The target is a DUF7684 family protein from an unclassified Pseudomonas, possibly a single domain of it.

Target sequence: MMEKCKNGRILLVTDVEYLEEGLGFGWVPYVVLITAYSKPSVEGVVLCKLVNMLLGRGAKSFICAGPFSEALHDEIDRVIYERCEYFHAEEELEVTTTYHDDEPVDDVVGYFVYGASIPDTKSGGLLAIIGEGGQEVRDCLNKYVTKDALK

Starting binder, a nanobody (VHH) numbered sequentially along its chain: QVQLVESGGGLVQAGGSLRLSCAASGLTFSDAIMGWFRQAPGKEREFVAAIDLVGITFYADSVKGRFTISRDNSKNTQYLQMNSLKPEDTAVYYCAALDLRRRDSDDYFDYWGQGTQVTVSS

The predicted pose of the binder on its target:
């Protein structure tokens, strides 16, 4: 379900199973947070398809959080590089990826909501894909949403 | 077994048009990135165009503005519309697919068609 953050940005919090059901018409998830607290939460083939879909939808920033976030980050980078190399998608070289495997959750979520700036976005969609073990991230995100979006 | 079958090639005069088709079997298009490559005699195979899961298209600089890739997922078919053809477009054109449900391989595209000849006479 889509919610409005206190900074006015639209946030979708979902898991990978329900991602396509949660994407609204015309909405572009510009910044993507993906949790990696459980090693079985995202598989290599599923991750590859997910990243290709998100890049095609216009994602510009990927933030990976949790103990398995470096491997997740590296796979996302590989997909971006391959699309640029094989498809001449040079604009996608400006897509950023970061991993955060030993930072407080509050710092990572703050970076996701405010710090991953989008210079040209008009609607600046925020997508959080929360896997198994990511409840602390979900709880932290709730601190940034307006009360009105909760129904 | 995945099979990609190209059609629509042939001989055409410079400035003419052709439409290539690639029908797939054993592959679900909605889970694949589709592409076209070409190889002229004595030259390396080169990228022509690609279309991703959501319909975003990519083109080699040499064909931008003249070629258009499209896909019809209900027919498991992709198309390459080639307009304003030049003699340097003469090549065997190959359909290629990356099935995103499969594991990564050394090559980016996992499946290739047998190719269709396009010859552009001056």
């Amino acid at each position: 379900m889509m919610e409005k953050c206190k900074n006015g940005r639209i946030l979708l919090v979902t898991d990978v199973e329900y991602l396509e059901e949660g994407l609204g018409f015309g909405w572009v998830p510009y910044v993507v947070l993906i949790t990696a607290y459980s090693k079985p939460s995202v598989e290599g083939v599923v991750l590859c398809k997910l990243v290709n879909m998100l890049l095609g939808r216009g994602a510009k920033s990927f933030i990976c959080a949790g103990p398995f976030s470096e491997a997740l980050h590296d796979e996302i980078d590989r997909v971006i590089y391959e699309r640029c190399e094989y498809f001449h998608a040079e604009e996608e070289l400006e897509v950023t990826t970061t991993y955060h495997d030993d930072e407080p959750v509050d710092d990572v979520v703050g970076y996701f909501v405010y710090g991953a700036s989008i210079p040209d976005t008009k609607s600046g969609g925020l997508l959080a894909i929360i896997g198994e073990g990511g409840q602390e991230v979900r709880d932290c995100l709730n601190k940034y949403v307006t009360k009105d979006a909760l129904k | 077994q995945v099979q990609l079958v190209e059609s629509g090639g042939g001989l055409v005069q410079a400035g003419g048009s052709l439409r290539l088709s690639c029908a797939a079997s054993g592959l679900t298009f909605s889970d694949a990135i589709m592409g076209w490559f070409r190889q002229a005699p004595g030259k390396e195979r080169e990228f022509v165009a690609a279309i991703d899961l959501v319909g975003i298209t990519f083109y080699a600089d040499s064909v931008k503005g003249r070629f258009t890739i499209s896909r019809d997922n209900s027919k498991n078919t992709q198309y390459l519309q080639m307009n304003s053809l030049k003699p340097e477009d003469t090549a065997v054109y190959y359909c290629a697919a990356l099935d995103l449900r499969r594991r990564d391989s050394d090559d980016y595209f996992d499946y290739w068609g047998q190719g269709t000849q396009v010859t552009v006479s001056s």

All structures and binding effects described here are computed predictions rather than measurements.

The first design, F58P/L100F/Y108G, is expected to reduce affinity relative to the starting nanobody. Binder Phe58 (CDR2) originally rests against target Phe87 and Ala89, while in CDR3, Leu100 meets target Lys49 and Asn52, and Tyr108 meets target Glu82, Tyr86 and Phe87. The variant cannot be placed reliably, so its contacts are unknown, although proline and glycine would offer far less surface than the rings they replace. The starting sequence remains the current lead.

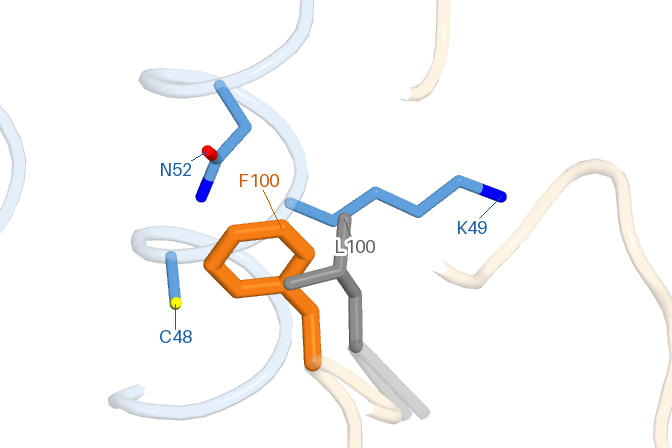
L100F laid onto the starting pose near target Cys48, Lys49 and Asn52, with the old side chain in gray, the new one in orange and target residues in blue. Dashes in these pictures mark polar contacts in a single prediction; the text counts only contacts that most of the models share.

L53I/F109M is expected to enhance affinity greatly. In CDR2, Ile53 keeps the leucine's contact with target Met53 and adds target Asn52. In CDR3, Met109 takes over from phenylalanine against target Phe87, which binder Leu98 now also reaches, while binder Tyr108 loses target Glu82 and Phe87. A flexible methionine may let the loop settle better around the target ring, but neither substitution is tested alone. This design becomes the current lead.

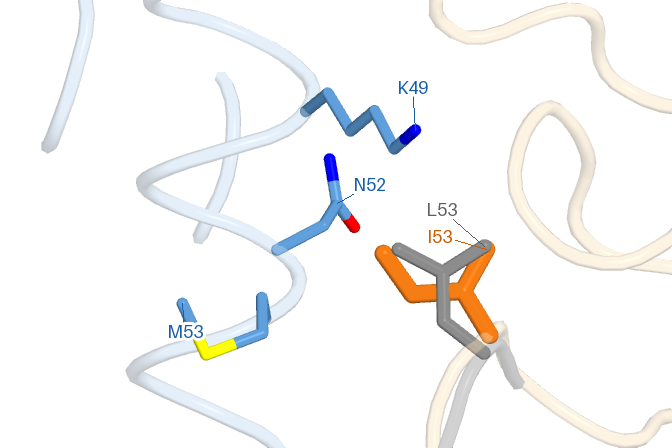
L53I beside target Lys49, Asn52 and Met53.

For D31A/I33L, a large reduction in affinity is expected. Both positions lie in CDR1, where Asp31 forms a salt bridge with target Lys49 and Ile33 lies against target Phe87. Alanine cannot pair with the lysine, and leucine branches at a different carbon from isoleucine, so either could be responsible. No dependable binding mode emerges, and the lead is unchanged.

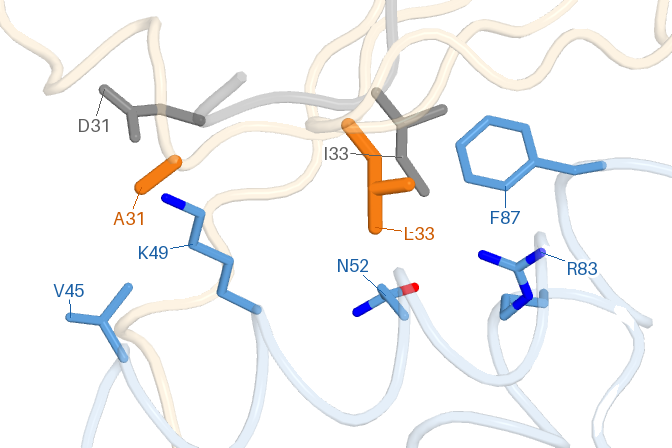
D31A and I33L with target Val45, Lys49, Asn52, Arg83 and Phe87.

I56K/Y108R is expected to enhance affinity. Binder Ile56 (CDR2) touches only target Gly56; lysine preserves that contact and reaches target Glu91 and Glu92 to form salt bridges, although it also approaches the positive charge of target Arg83. Binder Arg108 lies against target Tyr86, as the tyrosine did. The new charge pairing is a plausible source of the gain, and both substitutions are carried forward.

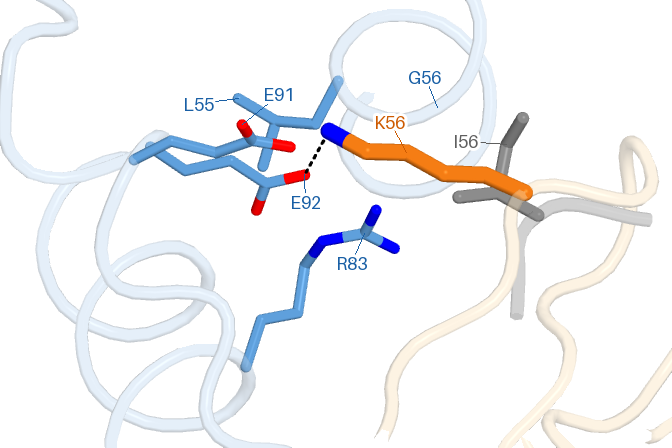
I56K among target Gly56, Arg83, Glu91 and Glu92.

Affinity is expected to fall sharply with D52L/L100G. In the current lead, binder Asp52 (CDR2) pairs with target Arg83, and binder Leu100 covers target Cys48, Lys49 and Asn52. Leucine at 52 has no charge to offer the arginine, and glycine at 100 has no side chain to fill the vacated space. The model finds no reliable pose, and the design is set aside.

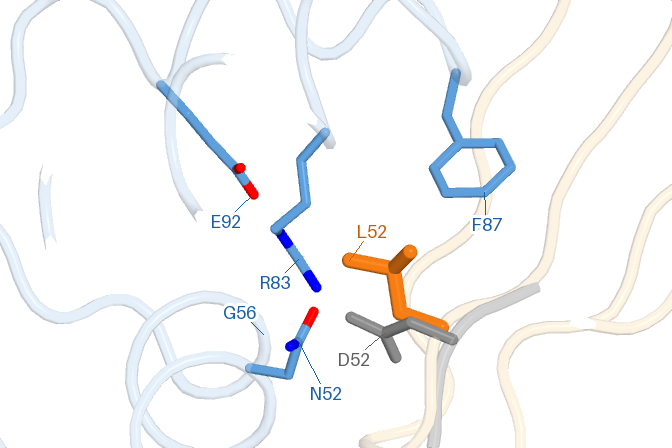
D52L laid onto the lead's pose near target Asn52, Arg83 and Phe87.

I33R/F58L is expected to reduce affinity substantially. Binder Ile33 and Phe58 both contact target Phe87, with Phe58 extending to target Ala89. Arginine would bring a long, charged side chain to this nonpolar contact, near target Arg83, and leucine would reshape the neighboring surface. These remain inferences because the variant's placement is uncertain, and neither substitution is kept.

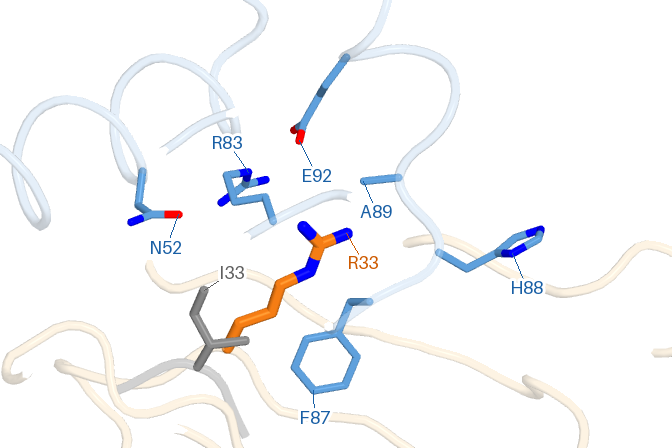
I33R near target Arg83, Phe87 and His88.

With D31E/F58Y, a reduction in affinity is expected. Binder Glu31 has the same charge as aspartate but holds no stable target contact, so the salt bridge to target Lys49 disappears. Binder Tyr58 hydrogen-bonds to target Arg83 and retains target Ala89, but gives up target Phe87. Binder Lys56 also moves away from target Arg83 and loses its pairing with target Glu92, while binder Ile53 gains target Lys49. The new contacts apparently do not make up for those lost, and the lead stands.

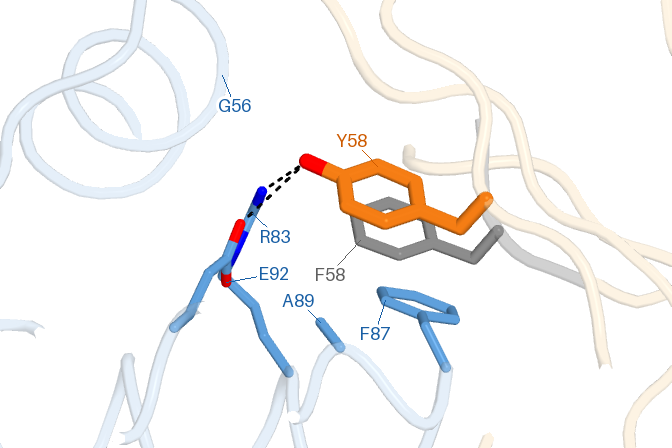
F58Y with target Arg83, Phe87, Ala89 and Glu92.

I53D/V54W is expected to reduce affinity markedly. These CDR2 positions sit on a target helix, Ile53 against target Asn52 and Met53, and Val54 against target Met53, Gly56 and Arg57. Aspartate would place a charge beside the methionine, and tryptophan may be too large for the space that valine occupies. The binding mode is unresolved, and the design is dropped.

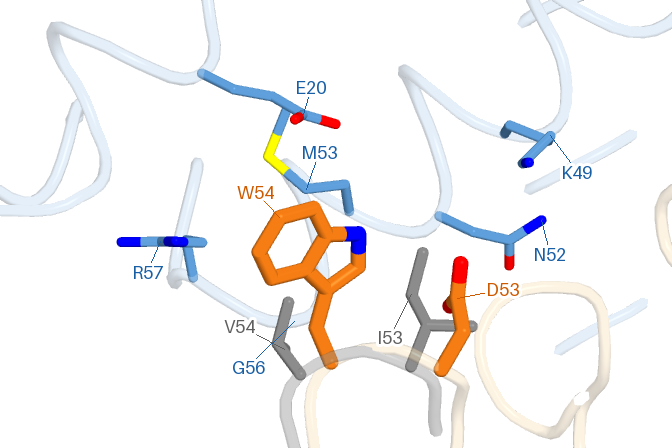
I53D and V54W beside target Asn52, Met53, Gly56 and Arg57.

D52N/R101K is expected to lower affinity by a wide margin, and the variant has no trustworthy pose. Asparagine nearly matches the shape of binder Asp52 but lacks the charge that pairs with target Arg83. Binder Arg101 (CDR3) only grazes target Val45, and lysine preserves its charge. The missing salt bridge is therefore the likelier cause, though it is not isolated. The current lead is retained.

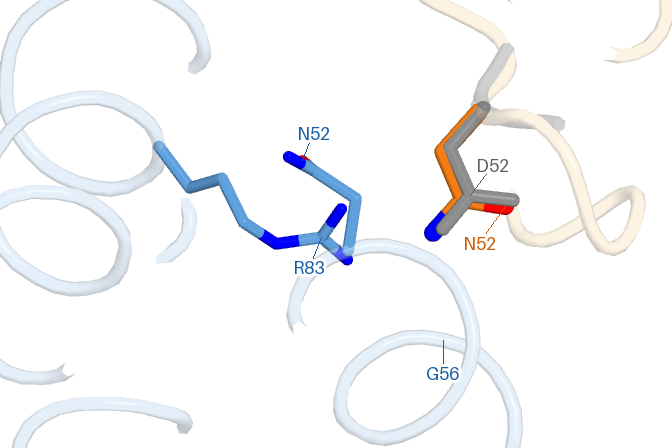
D52N laid onto the lead's pose near target Asn52, Gly56 and Arg83.

A steep drop in affinity is expected for V54L/F58Y. Leucine lengthens the binder side chain that fits against target Met53, Gly56 and Arg57, and tyrosine adds a hydroxyl to the ring beside target Phe87 and Ala89. The complex is not modelled with confidence. F58Y had a milder outcome when paired with D31E, which hints that position 54 has little spare room. Neither substitution is adopted.

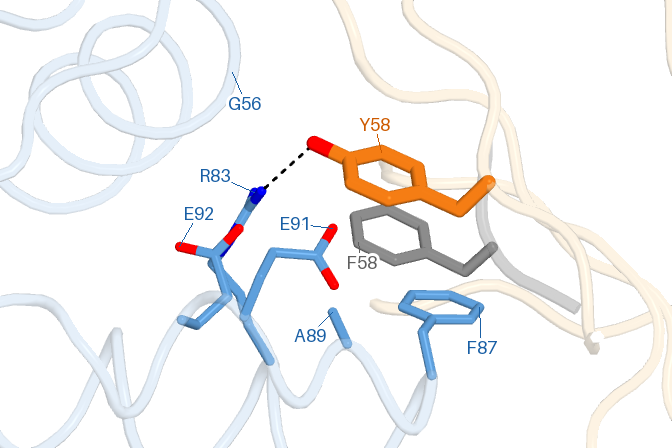
F58Y near target Arg83, Phe87, Ala89 and Glu91.

L100I/R108I is expected to leave affinity essentially unchanged. Binder Ile100 keeps target Lys49 and Asn52 but no longer reaches target Cys48, and binder Arg101 makes firmer contact with target Val45. Binder Ile108 meets target Tyr86 just as arginine did, suggesting that this contact does not need a positive charge. With no clear gain, the lead stays as it is.

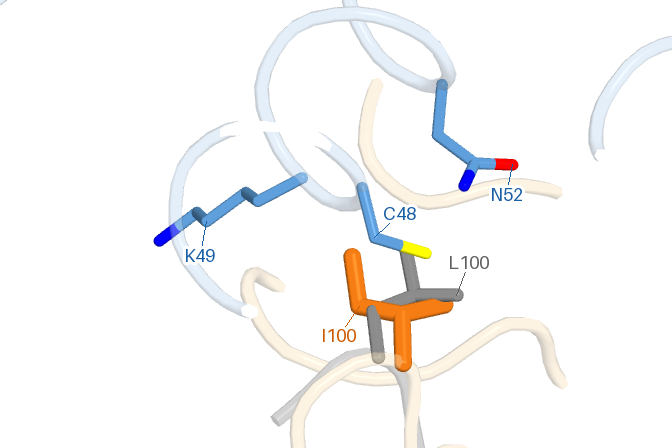
L100I beside target Cys48, Lys49 and Asn52.

I33V/K56N is expected to reduce affinity considerably. Valine shortens the binder side chain that meets target Phe87. Asparagine is neutral and shorter than binder Lys56, so it cannot reproduce the salt bridges to target Glu91 and Glu92. Both losses may contribute, but no well-defined complex is available to distinguish them, and the design is not carried forward.

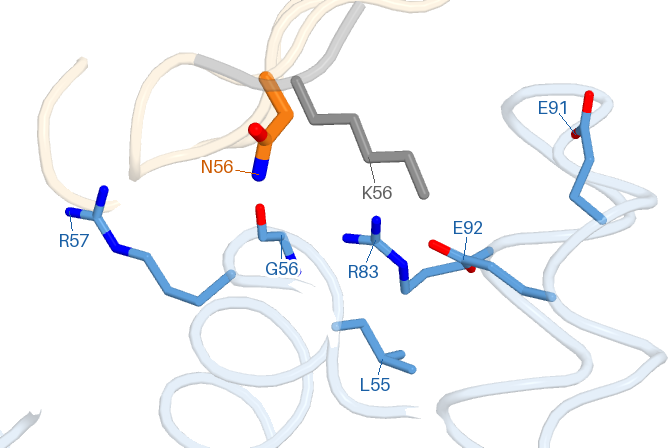
K56N with target Gly56, Arg83, Glu91 and Glu92.

For S30T/D52W/R108A, much weaker affinity is expected. Binder Ser30 (CDR1) has only a marginal contact with target Lys49, and binder Arg108 rests on target Tyr86, which alanine may not reach. Tryptophan replaces the Asp52 salt bridge to target Arg83 with a bulky, neutral ring. As with leucine and asparagine at binder position 52, the pose becomes uncertain, consistent with a need for the carboxylate. The lead is unchanged.

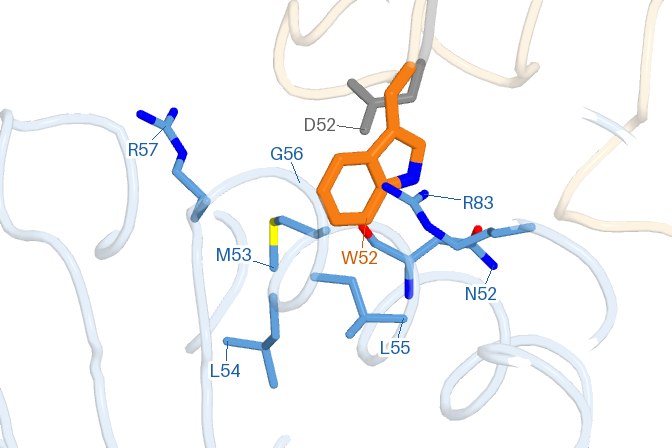
D52W laid onto the lead's pose near target Asn52, Leu55, Gly56 and Arg83.

I53Y/R103L is expected to reduce affinity strongly. Tyrosine puts a large ring where binder Ile53 fits against target Asn52 and Met53. In CDR3, binder Arg103 contacts target Gly44 and Val45 and forms a salt bridge with target Glu75, which leucine cannot do. Crowding at position 53 is one possible explanation, but without a credible pose the two effects cannot be separated. The design is discarded.

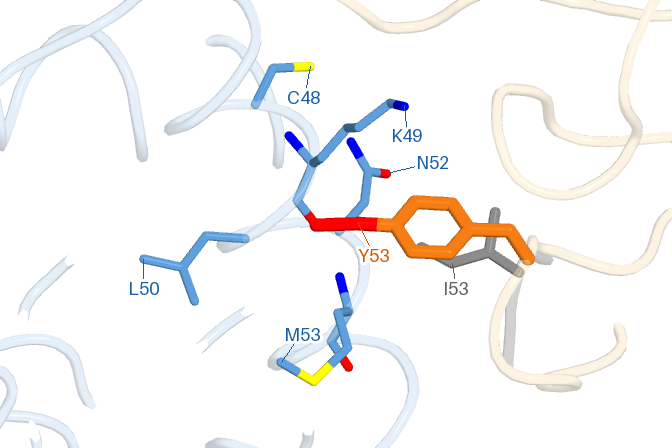
I53Y beside target Lys49, Asn52 and Met53.

D31P/A50Y/R108I is expected to cause a large loss of affinity. Proline removes the binder's salt bridge to target Lys49 and constrains the CDR1 backbone, while tyrosine greatly enlarges Ala50, a CDR2 residue directly against target Phe87. The variant's position on the target is unclear. Because R108I, beside target Tyr86, was tolerated earlier, the other substitutions are the likelier causes. The current lead remains in place.

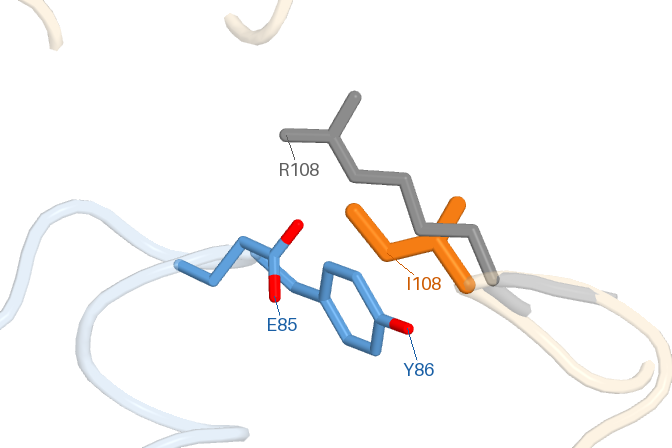
R108I laid onto the lead's pose beside target Glu85 and Tyr86.

F58E/L98H/R103V is expected to enhance affinity. Binder Glu58 keeps target Phe87 and Ala89 and adds target His88, despite lying near the like charge of target Glu91. In CDR3, His98 meets target Tyr86 where leucine met target Glu82 and Phe87, and Val103 retains target Val45 without the arginine's contacts to target Gly44 and Glu75.

The surrounding contacts also shift. Binder Asp52 and Lys56 gain target Phe87 as binder Phe47 and Met109 lose it, and binder Ile33 gains target Tyr86 as binder Arg108 loses it. The benefit may come from this overall repacking, and no single substitution can be credited. This design becomes the current lead.

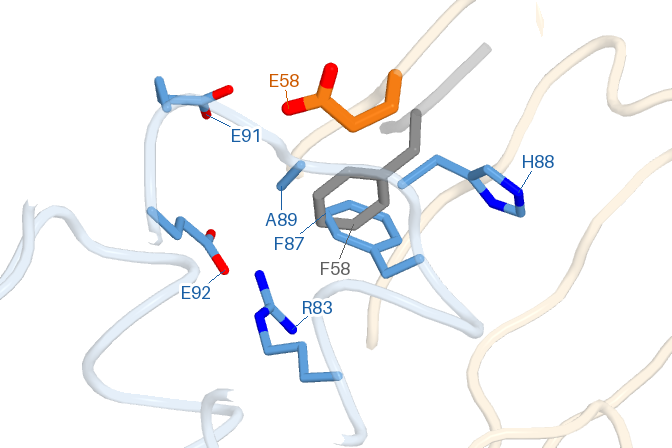
F58E among target Phe87, His88, Ala89 and Glu91.

With K56Q/S105M, affinity is expected to decrease greatly. Binder Gln56 keeps only target Gly56, losing target Phe87 and the salt bridges to target Glu91 and Glu92. Binder Glu58 also withdraws from target His88 and Glu91. In CDR3, Met105 lies against target Arg78 and Glu82, which serine only brushed. Neither this added contact nor relief from nearby like charges appears to compensate for losing the lysine, and the lead is kept.

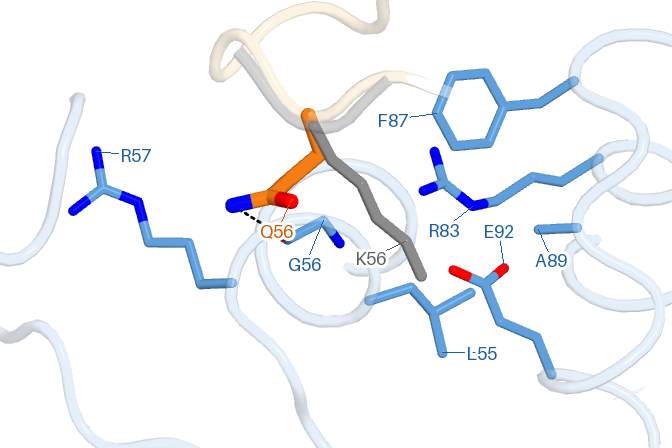
K56Q near target Gly56, Arg83, Phe87 and Glu92.

I53L/D107S is expected to have little effect on affinity. Binder Leu53 touches target Lys49, Asn52 and Met53, whereas isoleucine in the current lead touches only Met53. In CDR3, Ser107 holds no persistent target contact in place of the aspartate's contacts with target Glu82 and Glu85. The effects may offset one another, or both may be small. The design is not adopted.

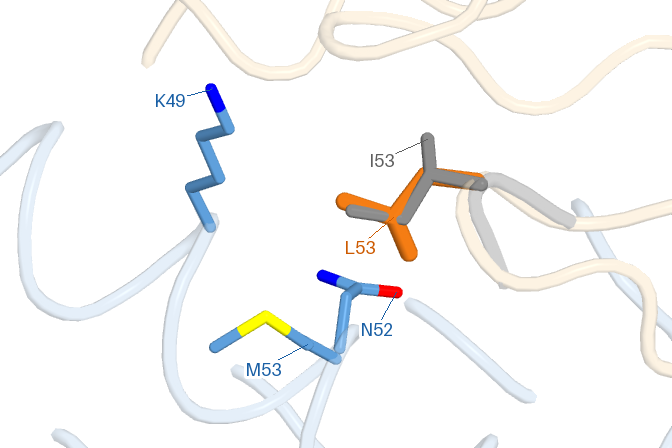
I53L beside target Lys49, Asn52 and Met53.

The best design overall is L53I/I56K/F58E/L98H/R103V/Y108R/F109M. It is expected to enhance affinity greatly over the starting nanobody, and its interface is modelled with confidence.

Final sequence: QVQLVESGGGLVQAGGSLRLSCAASGLTFSDAIMGWFRQAPGKEREFVAAIDIVGKTEYADSVKGRFTISRDNSKNTQYLQMNSLKPEDTAVYYCAAHDLRRVDSDDRMDYWGQGTQVTVSS

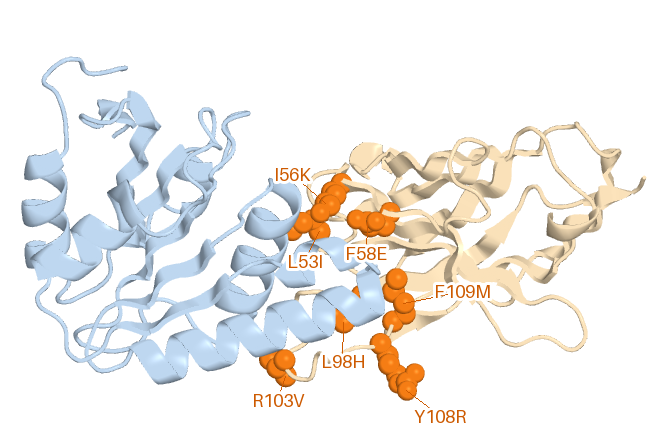
The final complex, with the target in pale blue, the binder in pale orange and side chains that differ from the start as orange spheres.

The predictions favor a binder that combines well-placed charges with close packing around target Tyr86, Phe87 and His88. The preferred charges are binder Asp31 opposite target Lys49, Asp52 opposite target Arg83, and Lys56 reaching target Glu91 and Glu92. Every design that replaces one of them is expected to reduce affinity, even with a similar side chain, although each also carries other substitutions.

Around the target's aromatic residues, the predictions favor binder Ile33, a small residue at 50, and the combination of Glu58, His98 and Met109, with framework Phe37 and Phe47 against target His88. Along the helix bearing target Asn52 and Met53, they favor moderate aliphatic side chains: isoleucine or leucine at binder positions 53 and 100, and valine at 54. Binder positions 103, 107 and 108 appear less demanding, and the salt bridge to target Glu75 seems dispensable. The changes to avoid are removing the three preferred charges, reshaping Ile33, introducing large rings at 50, 52, 53 or 54, placing an acid at 53, and using tyrosine at 58.